This site on the long-chain acyl-CoA thioesterase FadM from Candidatus Cloacimonadota poses a mixed chemical problem: acidic and basic side chains lie among hydrophobic groups and exposed backbone. The binder is a nanobody, numbered sequentially along its chain.

Target sequence: MIFEFRKRIYGYECDVYGHLNNANYLQILECARSEAMLEMDMSITRMRERNLQIFIRSFSLDYRKAIDLEEVIIVRSWYDKLTRVKGHWIQEILNSRQELCFRAEMIVVFASEGRSQRLPQDVYELFLSYKEPASDADPER

Starting nanobody: EVQLVESGGGLVQAGESLRLSCAASGSLSEYRQVGWYRQPPGKQREGVAAINSNDNINYAESVKGRFAISKANAKNTVYLQMNSLRPEDTAVYYCKVILDGKQYWGQGTQVTVSS

Computed backbone of the complex, before any changes:
């Protein structure tokens, strides 16, 4: 499933040129992921109650088009690969004209008490029920 | 306890439409999420469409623009309108709800799309 998070860009988020500051993209992405976790009924608070953590191992960022002050954006979030130990998250930001402004791809890993951990079966099955099919070819690309 | 009953499945030809229904035993407004899932032959179950408690709607990319999820609170019923059906939409379709952190599933209804 594709998760959508709608947000207006405000002045405190912008640089002196009136564009969304490059670092604040990451905070907006985190809000979108947190909302997606809430929608799956596995919030950050519920993960903590289960002694489960999600860490970002790595990500790539592609800034395609500047986002202006007071623009209303949509953050589209999904994962197309999931194992009991890792996932591949994709997040895209569209402007009000439906133009792709930004793309991020992330490898996330699951842990407990600072150590690598396999997801419990019930959590894995829950997350698997929201996974998008892999889009094509070699998942290692 | 939550009981879910799907209906409206069947055999259709590519390009045709079907409407699935899911009757819930409880009030739809009490569920954290209501949604449709499918299991294609020989594949894992995958999400199709869901409505969350904020009335936000999420679709699988493969069905966006062709399928529409809706609910009728007065009837405790969730619908999936499936337009422009393709052979790859062939699956058992399941209704699911989330209540108090628990998932409840229906029995499923078969949808078969012939080319």
């Amino acid at each position: 499933m594709i998760f959508e998070f709608r947000k207006r860009i405000y002045g405190y988020e912008c640089d002196v040129y009136g564009h969304l500051n490059n670092a604040n993209y990451l905070q907006i992405l985190e809000c979108a992921r947190s909302e997606a976790m809430l929608e799956m009924d596995m919030s950050i608070t519920r993960m903590r109650e289960r002694n489960l953590q999600i860490f970002i191992r790595s990500f790539s960022l592609d800034y395609r088009k500047a986002i202006d002050l007071e623009e209303v954006i949509i953050v589209r979030s999904w994962y197309d690969k999931l194992t009991r130990v890792k996932g591949h998250w994709i997040q895209e930001i569209l402007n009000s004209r439906q133009e792709l402004c930004f793309r991020a791809e992330m490898i996330v890993v699951f842990a407990s008490e600072g150590r690598s951990q396999r997801l419990p079966q019930d959590v894995y099955e829950l997350f698997l029920s929201y996974k998008e099919p892999a889009s094509d070819a070699d998942p290692e690309r | 306890e939550v009981q879910l009953v799907e209906s409206g499945g069947g055999l259709v030809q590519a390009g045709e439409s079907l409407r699935l229904s899911c009757a819930a035993s409880g009030s739809l407004s009490e569920y954290r999420q209501v949604g449709w899932y499918r299991q294609p032959p020989g594949k894992q179950r995958e999400g199709v469409a869901a409505i969350n408690s904020n009335d936000n709607i999420n679709y699988a990319e493969s069905v966006k623009g062709r399928f529409a999820i809706s609910k009728a609170n007065a009837k405790n019923t969730v619908y999936l309108q499936m337009n422009s059906l393709r052979p790859e939409d062939t699956a058992v379709y399941y209704c699911k709800v989330i209540l108090d952190g628990k998932q409840y599933w229906g029995q499923g209804t078969q949808v078969t799309v012939s080319s």

All structures and binding effects are computed and would need confirmation by experiment. Each variant is compared with the template, the best design up to that point.

## Variant 1: Y59->I

Y59->I in CDR2 greatly weakens predicted affinity. Binder Y59 forms a backbone-to-backbone hydrogen bond with target I2, whereas the variant has no reliable pose. Isoleucine could form the same bond, so the contacts do not explain the loss.

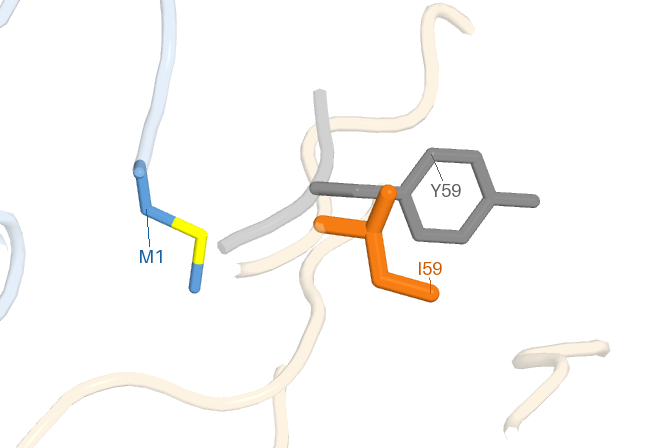
Y59->I near target M1, with the old side chain gray, the new one orange and target residues blue. Here and below, any dashes link polar atoms that lie close in one sampled model; the text goes by what most predictions agree on, which may be fewer bonds.

## Variant 2: N52->R

N52->R in CDR2 seems to hurt predicted binding. Binder N52 rests against target E39 and hydrogen bonds to it. Arginine offers a complementary charge, yet no dependable complex emerges, perhaps because it is too long for this position.

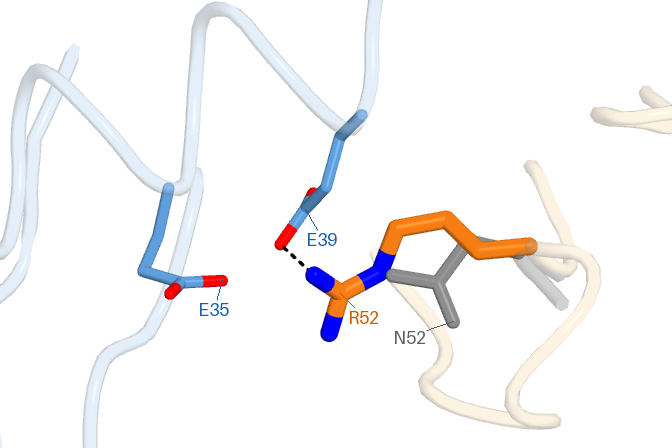
N52->R with target E35 and E39.

## Variant 3: N56->R + L99->R

As modelled, N56->R + L99->R appears to enhance binding. In CDR2, N56 only grazes target E39, while R56 forms a salt bridge with it and a hydrogen bond to the backbone of target E4. CDR3 position 99 makes no lasting contact with either side chain. The new bonds are a possible explanation, but neither swap is tested alone here. Both enter the template.

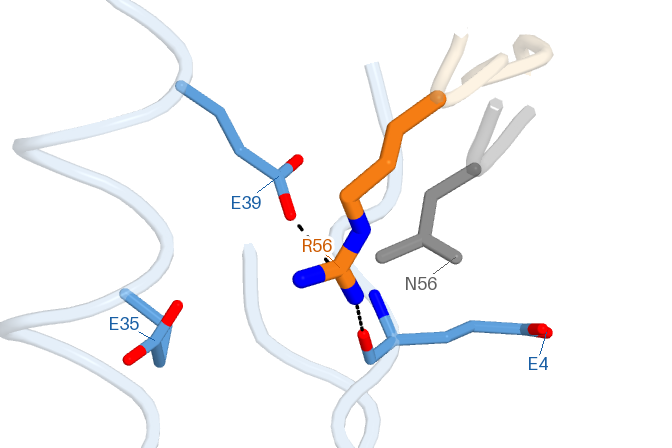
N56->R with target E4, E35 and E39.

## Variant 4: R32->H

The binder bearing R32->H in CDR1 is predicted to engage the target much more tightly than the template does. R32 forms a salt bridge with target D41 but also approaches the positive charge of target R46. H32 still lies against D41 and hydrogen bonds to the backbone of target L38 and E39. A compact, mostly neutral ring plausibly fits this helix end while avoiding repulsion. H32 is carried forward.

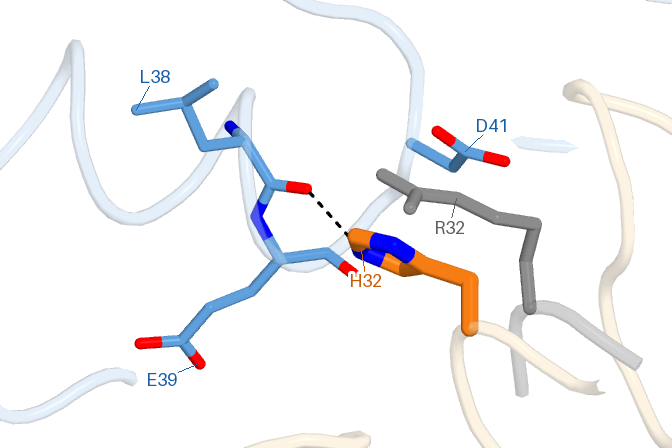
R32->H with target L38, E39 and D41.

## Variant 5: N58->D + Y59->F

N58->D + Y59->F in CDR2 is expected to be highly detrimental to binding. Binder N58 contacts target M1 and F3 and hydrogen bonds to E39, while Y59 pairs with the I2 backbone. The variant cannot be placed with confidence. Aspartate may repel E39, but the loss of the tyrosine hydroxyl could also contribute.

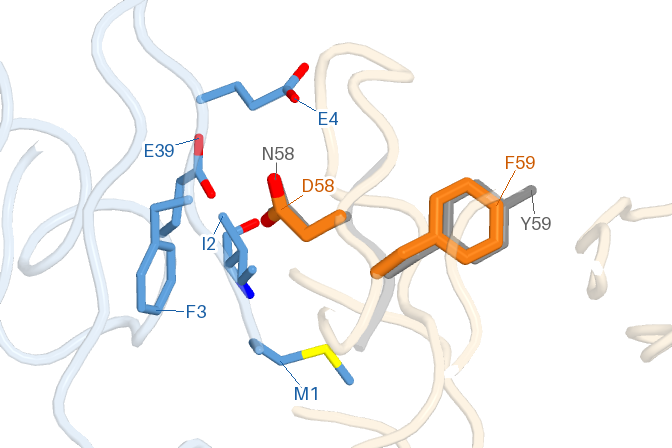
N58->D + Y59->F with target M1, I2, F3, E4 and E39.

## Variant 6: H32->N

The model suggests that H32->N leaves affinity far lower than before. N32 still touches target D41 but makes neither backbone bond to L38 and E39. Binder R56 gains packing against E39, but hydrogen bonds disappear from binder Q33 and N52 to E39, and from binder G47 to target S129. The smaller amide apparently cannot replace the ring as an anchor.

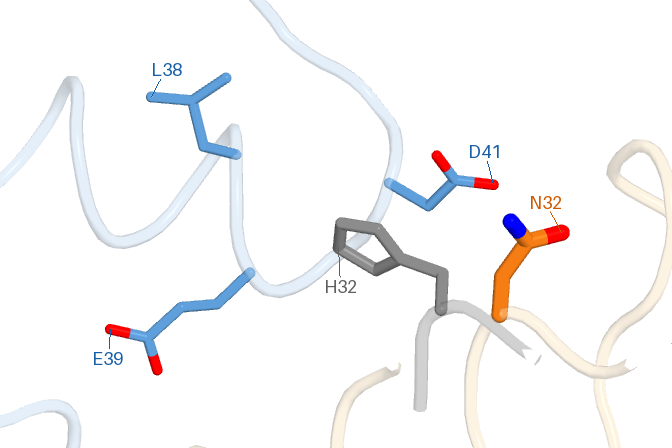
H32->N with target L38, E39 and D41.

## Variant 7: Y59->P

Y59->P sharply reduces predicted affinity, and no credible pose remains. Proline lacks an amide hydrogen and restricts the backbone, which could disrupt pairing with target I2. Since isoleucine also fares badly, the tyrosine side chain may itself help shape this segment.

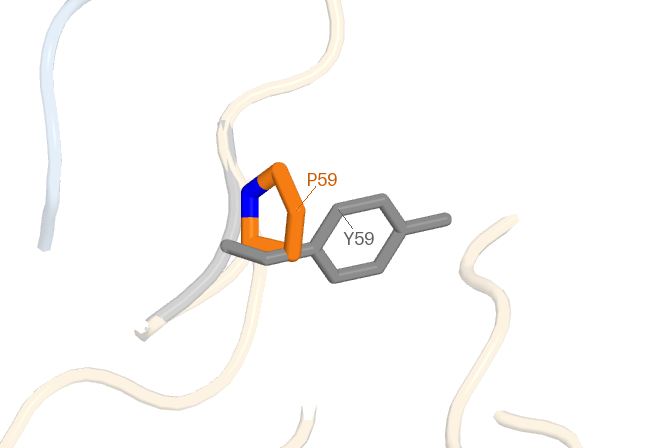
Y59->P, with the variant laid onto the template's pose and no target residue close enough to draw.

## Variant 8: R99->Y

R99->Y in CDR3 seems to harm computed binding. R99 merely brushes target D41, Y99 has no persistent contact, and the backbone bond between binder G47 and target S129 is lost. The effect may be indirect, through loop shape or long-range attraction to the acidic patch.

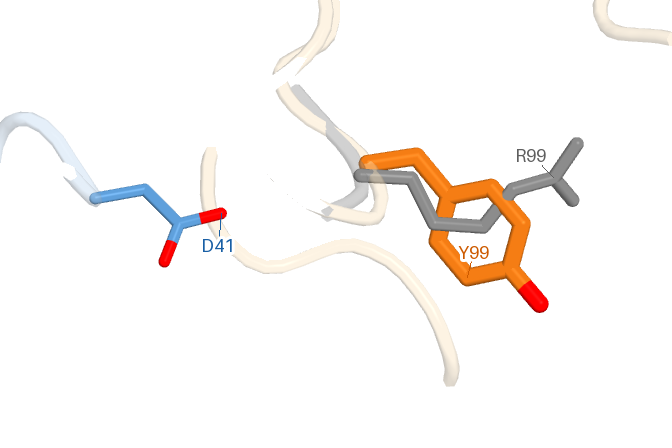
R99->Y with target D41.

## Variant 9: N52->T

When N52->T is modelled, it appears to strengthen binding. T52 stays against target E39 but gives up the hydrogen bond made by asparagine. Together with the arginine result, this suggests that a compact fit matters more here than polar pairing. T52 joins the template.

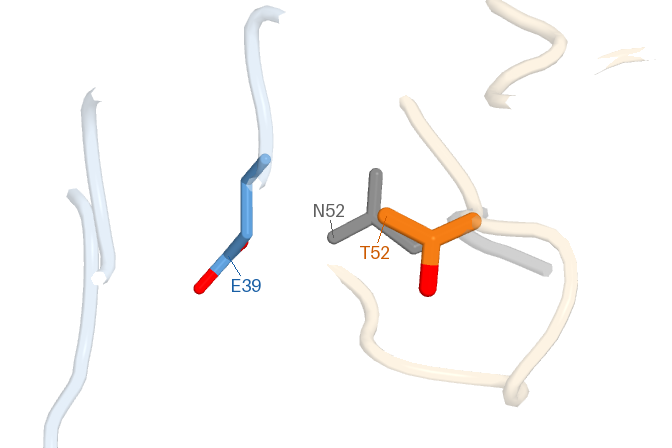
N52->T with target E39.

## Variant 10: I98->R

With I98->R in CDR3, the binder is predicted to hold the target far less tightly. I98 lies against target D41, whereas R98 forms a salt bridge with it and touches target L126, but also nears target R46. Binder Q33, Y37 and N58 gain hydrogen bonds to the backbone of target M40, S129 and I2, respectively. However, H32 loses both backbone bonds and G47 loses its bond to S129. Repulsion and displaced anchors probably outweigh the gains.

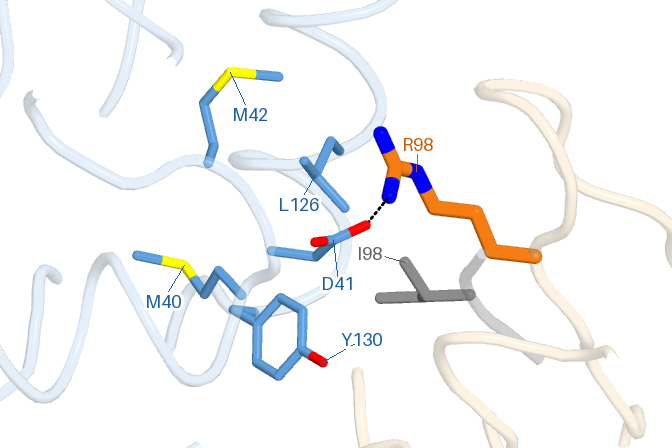
I98->R with target M40, D41, M42, L126 and Y130.

## Variant 11: Q33->W

Q33->W in CDR1 is likely, by the prediction, to be very damaging to binding. Binder Q33 links two target helices, hydrogen bonding to the E39 backbone and to Y130, which it also rests against. Tryptophan yields no trustworthy pose, presumably because its bulky ring cannot reproduce that bridge.

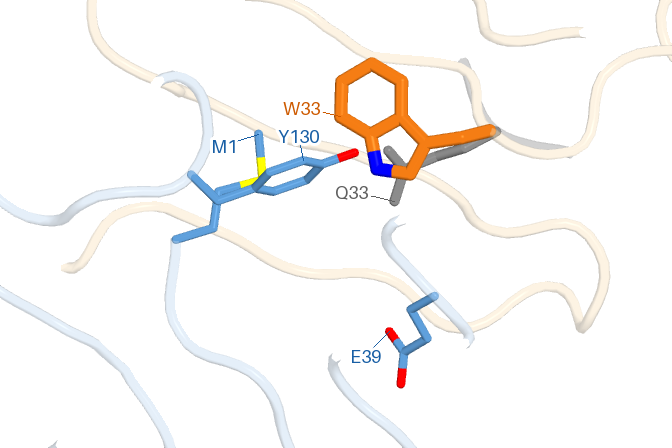
Q33->W, laid onto the template's pose, with target M1, E39 and Y130.

## Variant 12: N58->G + D100->P

The model indicates that N58->G + D100->P leaves affinity much lower. Binder N58 contacts target M1, I2, F3 and E39, and the backbone of D100 in CDR3 hydrogen bonds to target D41 and R46. No convincing complex forms with the swaps. Glycine removes a well-connected side chain and proline removes a backbone donor, so either or both could be responsible.

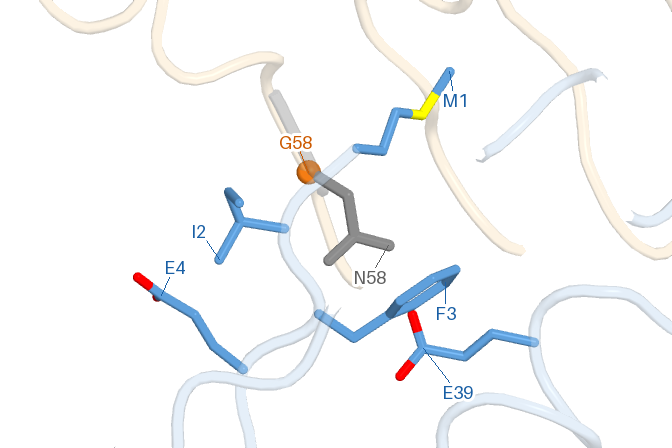
N58->G, laid onto the template's pose, with target M1, I2, F3, E4 and E39.

## Variant 13: H32->R

H32->R, which restores the starting residue, strongly weakens predicted affinity. Arginine keeps the contact with target D41 and the backbone bond to L38, but not the one to E39. Binder G47 again loses its bond to target S129. This supports the inference that histidine's paired bonds help seat the binder.

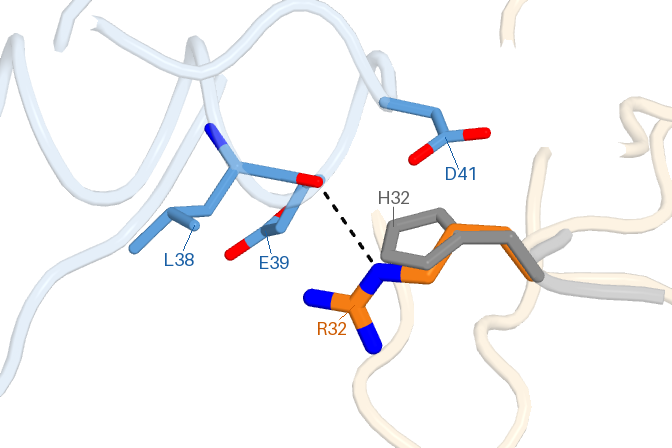
H32->R with target L38, E39 and D41.

## Variant 14: H32->Y + Q103->N

H32->Y + Q103->N seems to hurt modelled binding severely. In the template, H32 bonds to the backbone of target L38 and E39, and Q103 in CDR3 touches target L126. The variant's pose is unresolved. Tyrosine may be too large and asparagine too short, but their effects cannot be separated.

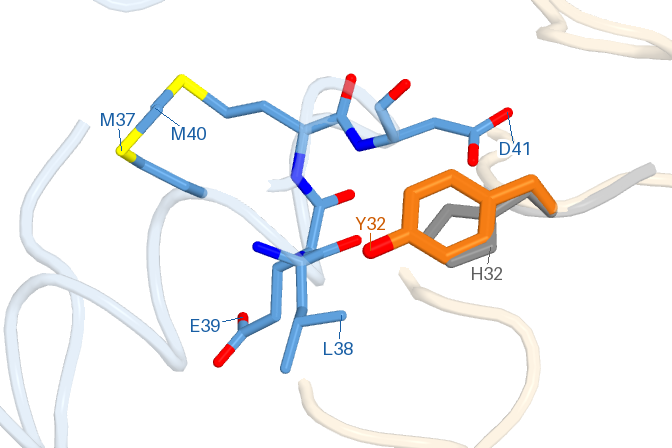
H32->Y, laid onto the template's pose, with target M37, L38, E39, M40 and D41.

## Variant 15: R56->V

In the model, R56->V appears to leave binding essentially unaffected. Valine retains contact with target E39 but loses the salt bridge and the bond to the target E4 backbone. Those bonds therefore seem dispensable in this template, which cautions against crediting them for the gain in variant 3. The template keeps R56.

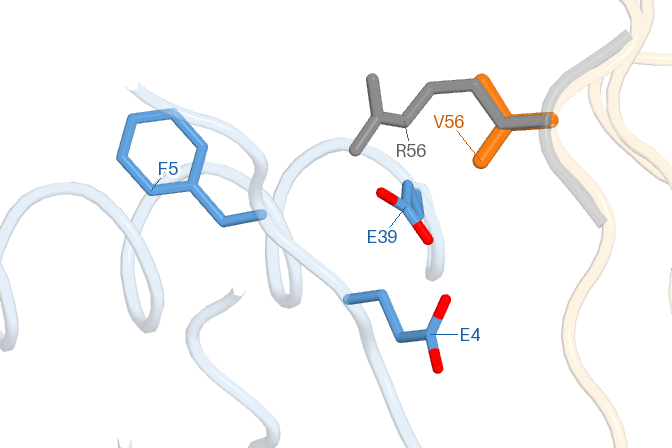
R56->V with target E4, F5 and E39.

## What the target asks of a binder

The best design is variant 9, carrying R32->H + N52->T + N56->R + L99->R. Its modelled interface is confident, and it is predicted to bind far better than the starting nanobody.

Final sequence: EVQLVESGGGLVQAGESLRLSCAASGSLSEYHQVGWYRQPPGKQREGVAAITSNDRINYAESVKGRFAISKANAKNTVYLQMNSLRPEDTAVYYCKVIRDGKQYWGQGTQVTVSS

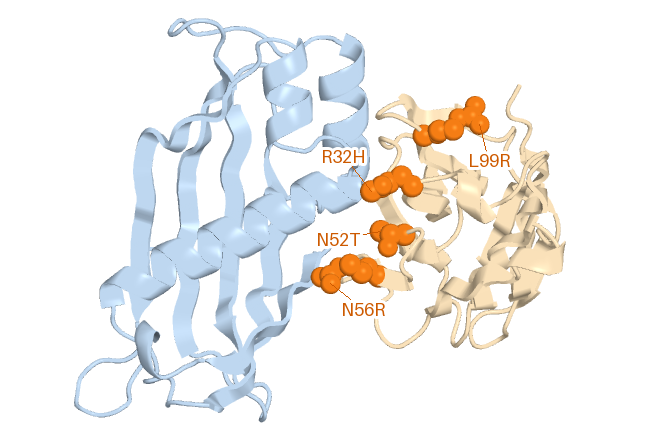
The final complex, with the target pale blue, the binder pale orange and side chains that differ from the start as orange spheres.

The predictions favor a close fit around target L38, E39 and D41. On the binder, this means histidine at 32 for paired backbone bonds, glutamine at 33 to bridge E39 and Y130, compact threonine at 52 and nonpolar isoleucine at 98. Position 56 accepts arginine or valine, and 99 prefers arginine to tyrosine.

They also favor keeping binder Y59 and, less certainly, N58 along the target's N-terminus. The backbone bond from binder G47 to target S129 is lost in several weaker variants and appears worth preserving. Binder D100 and Q103 change only alongside other swaps, so their individual importance is unresolved.

The modelled results argue against bulk at binder positions 33 and 52, proline at 59, and arginine at 32 or 98, where a salt bridge to target D41 can bring positive charge near target R46.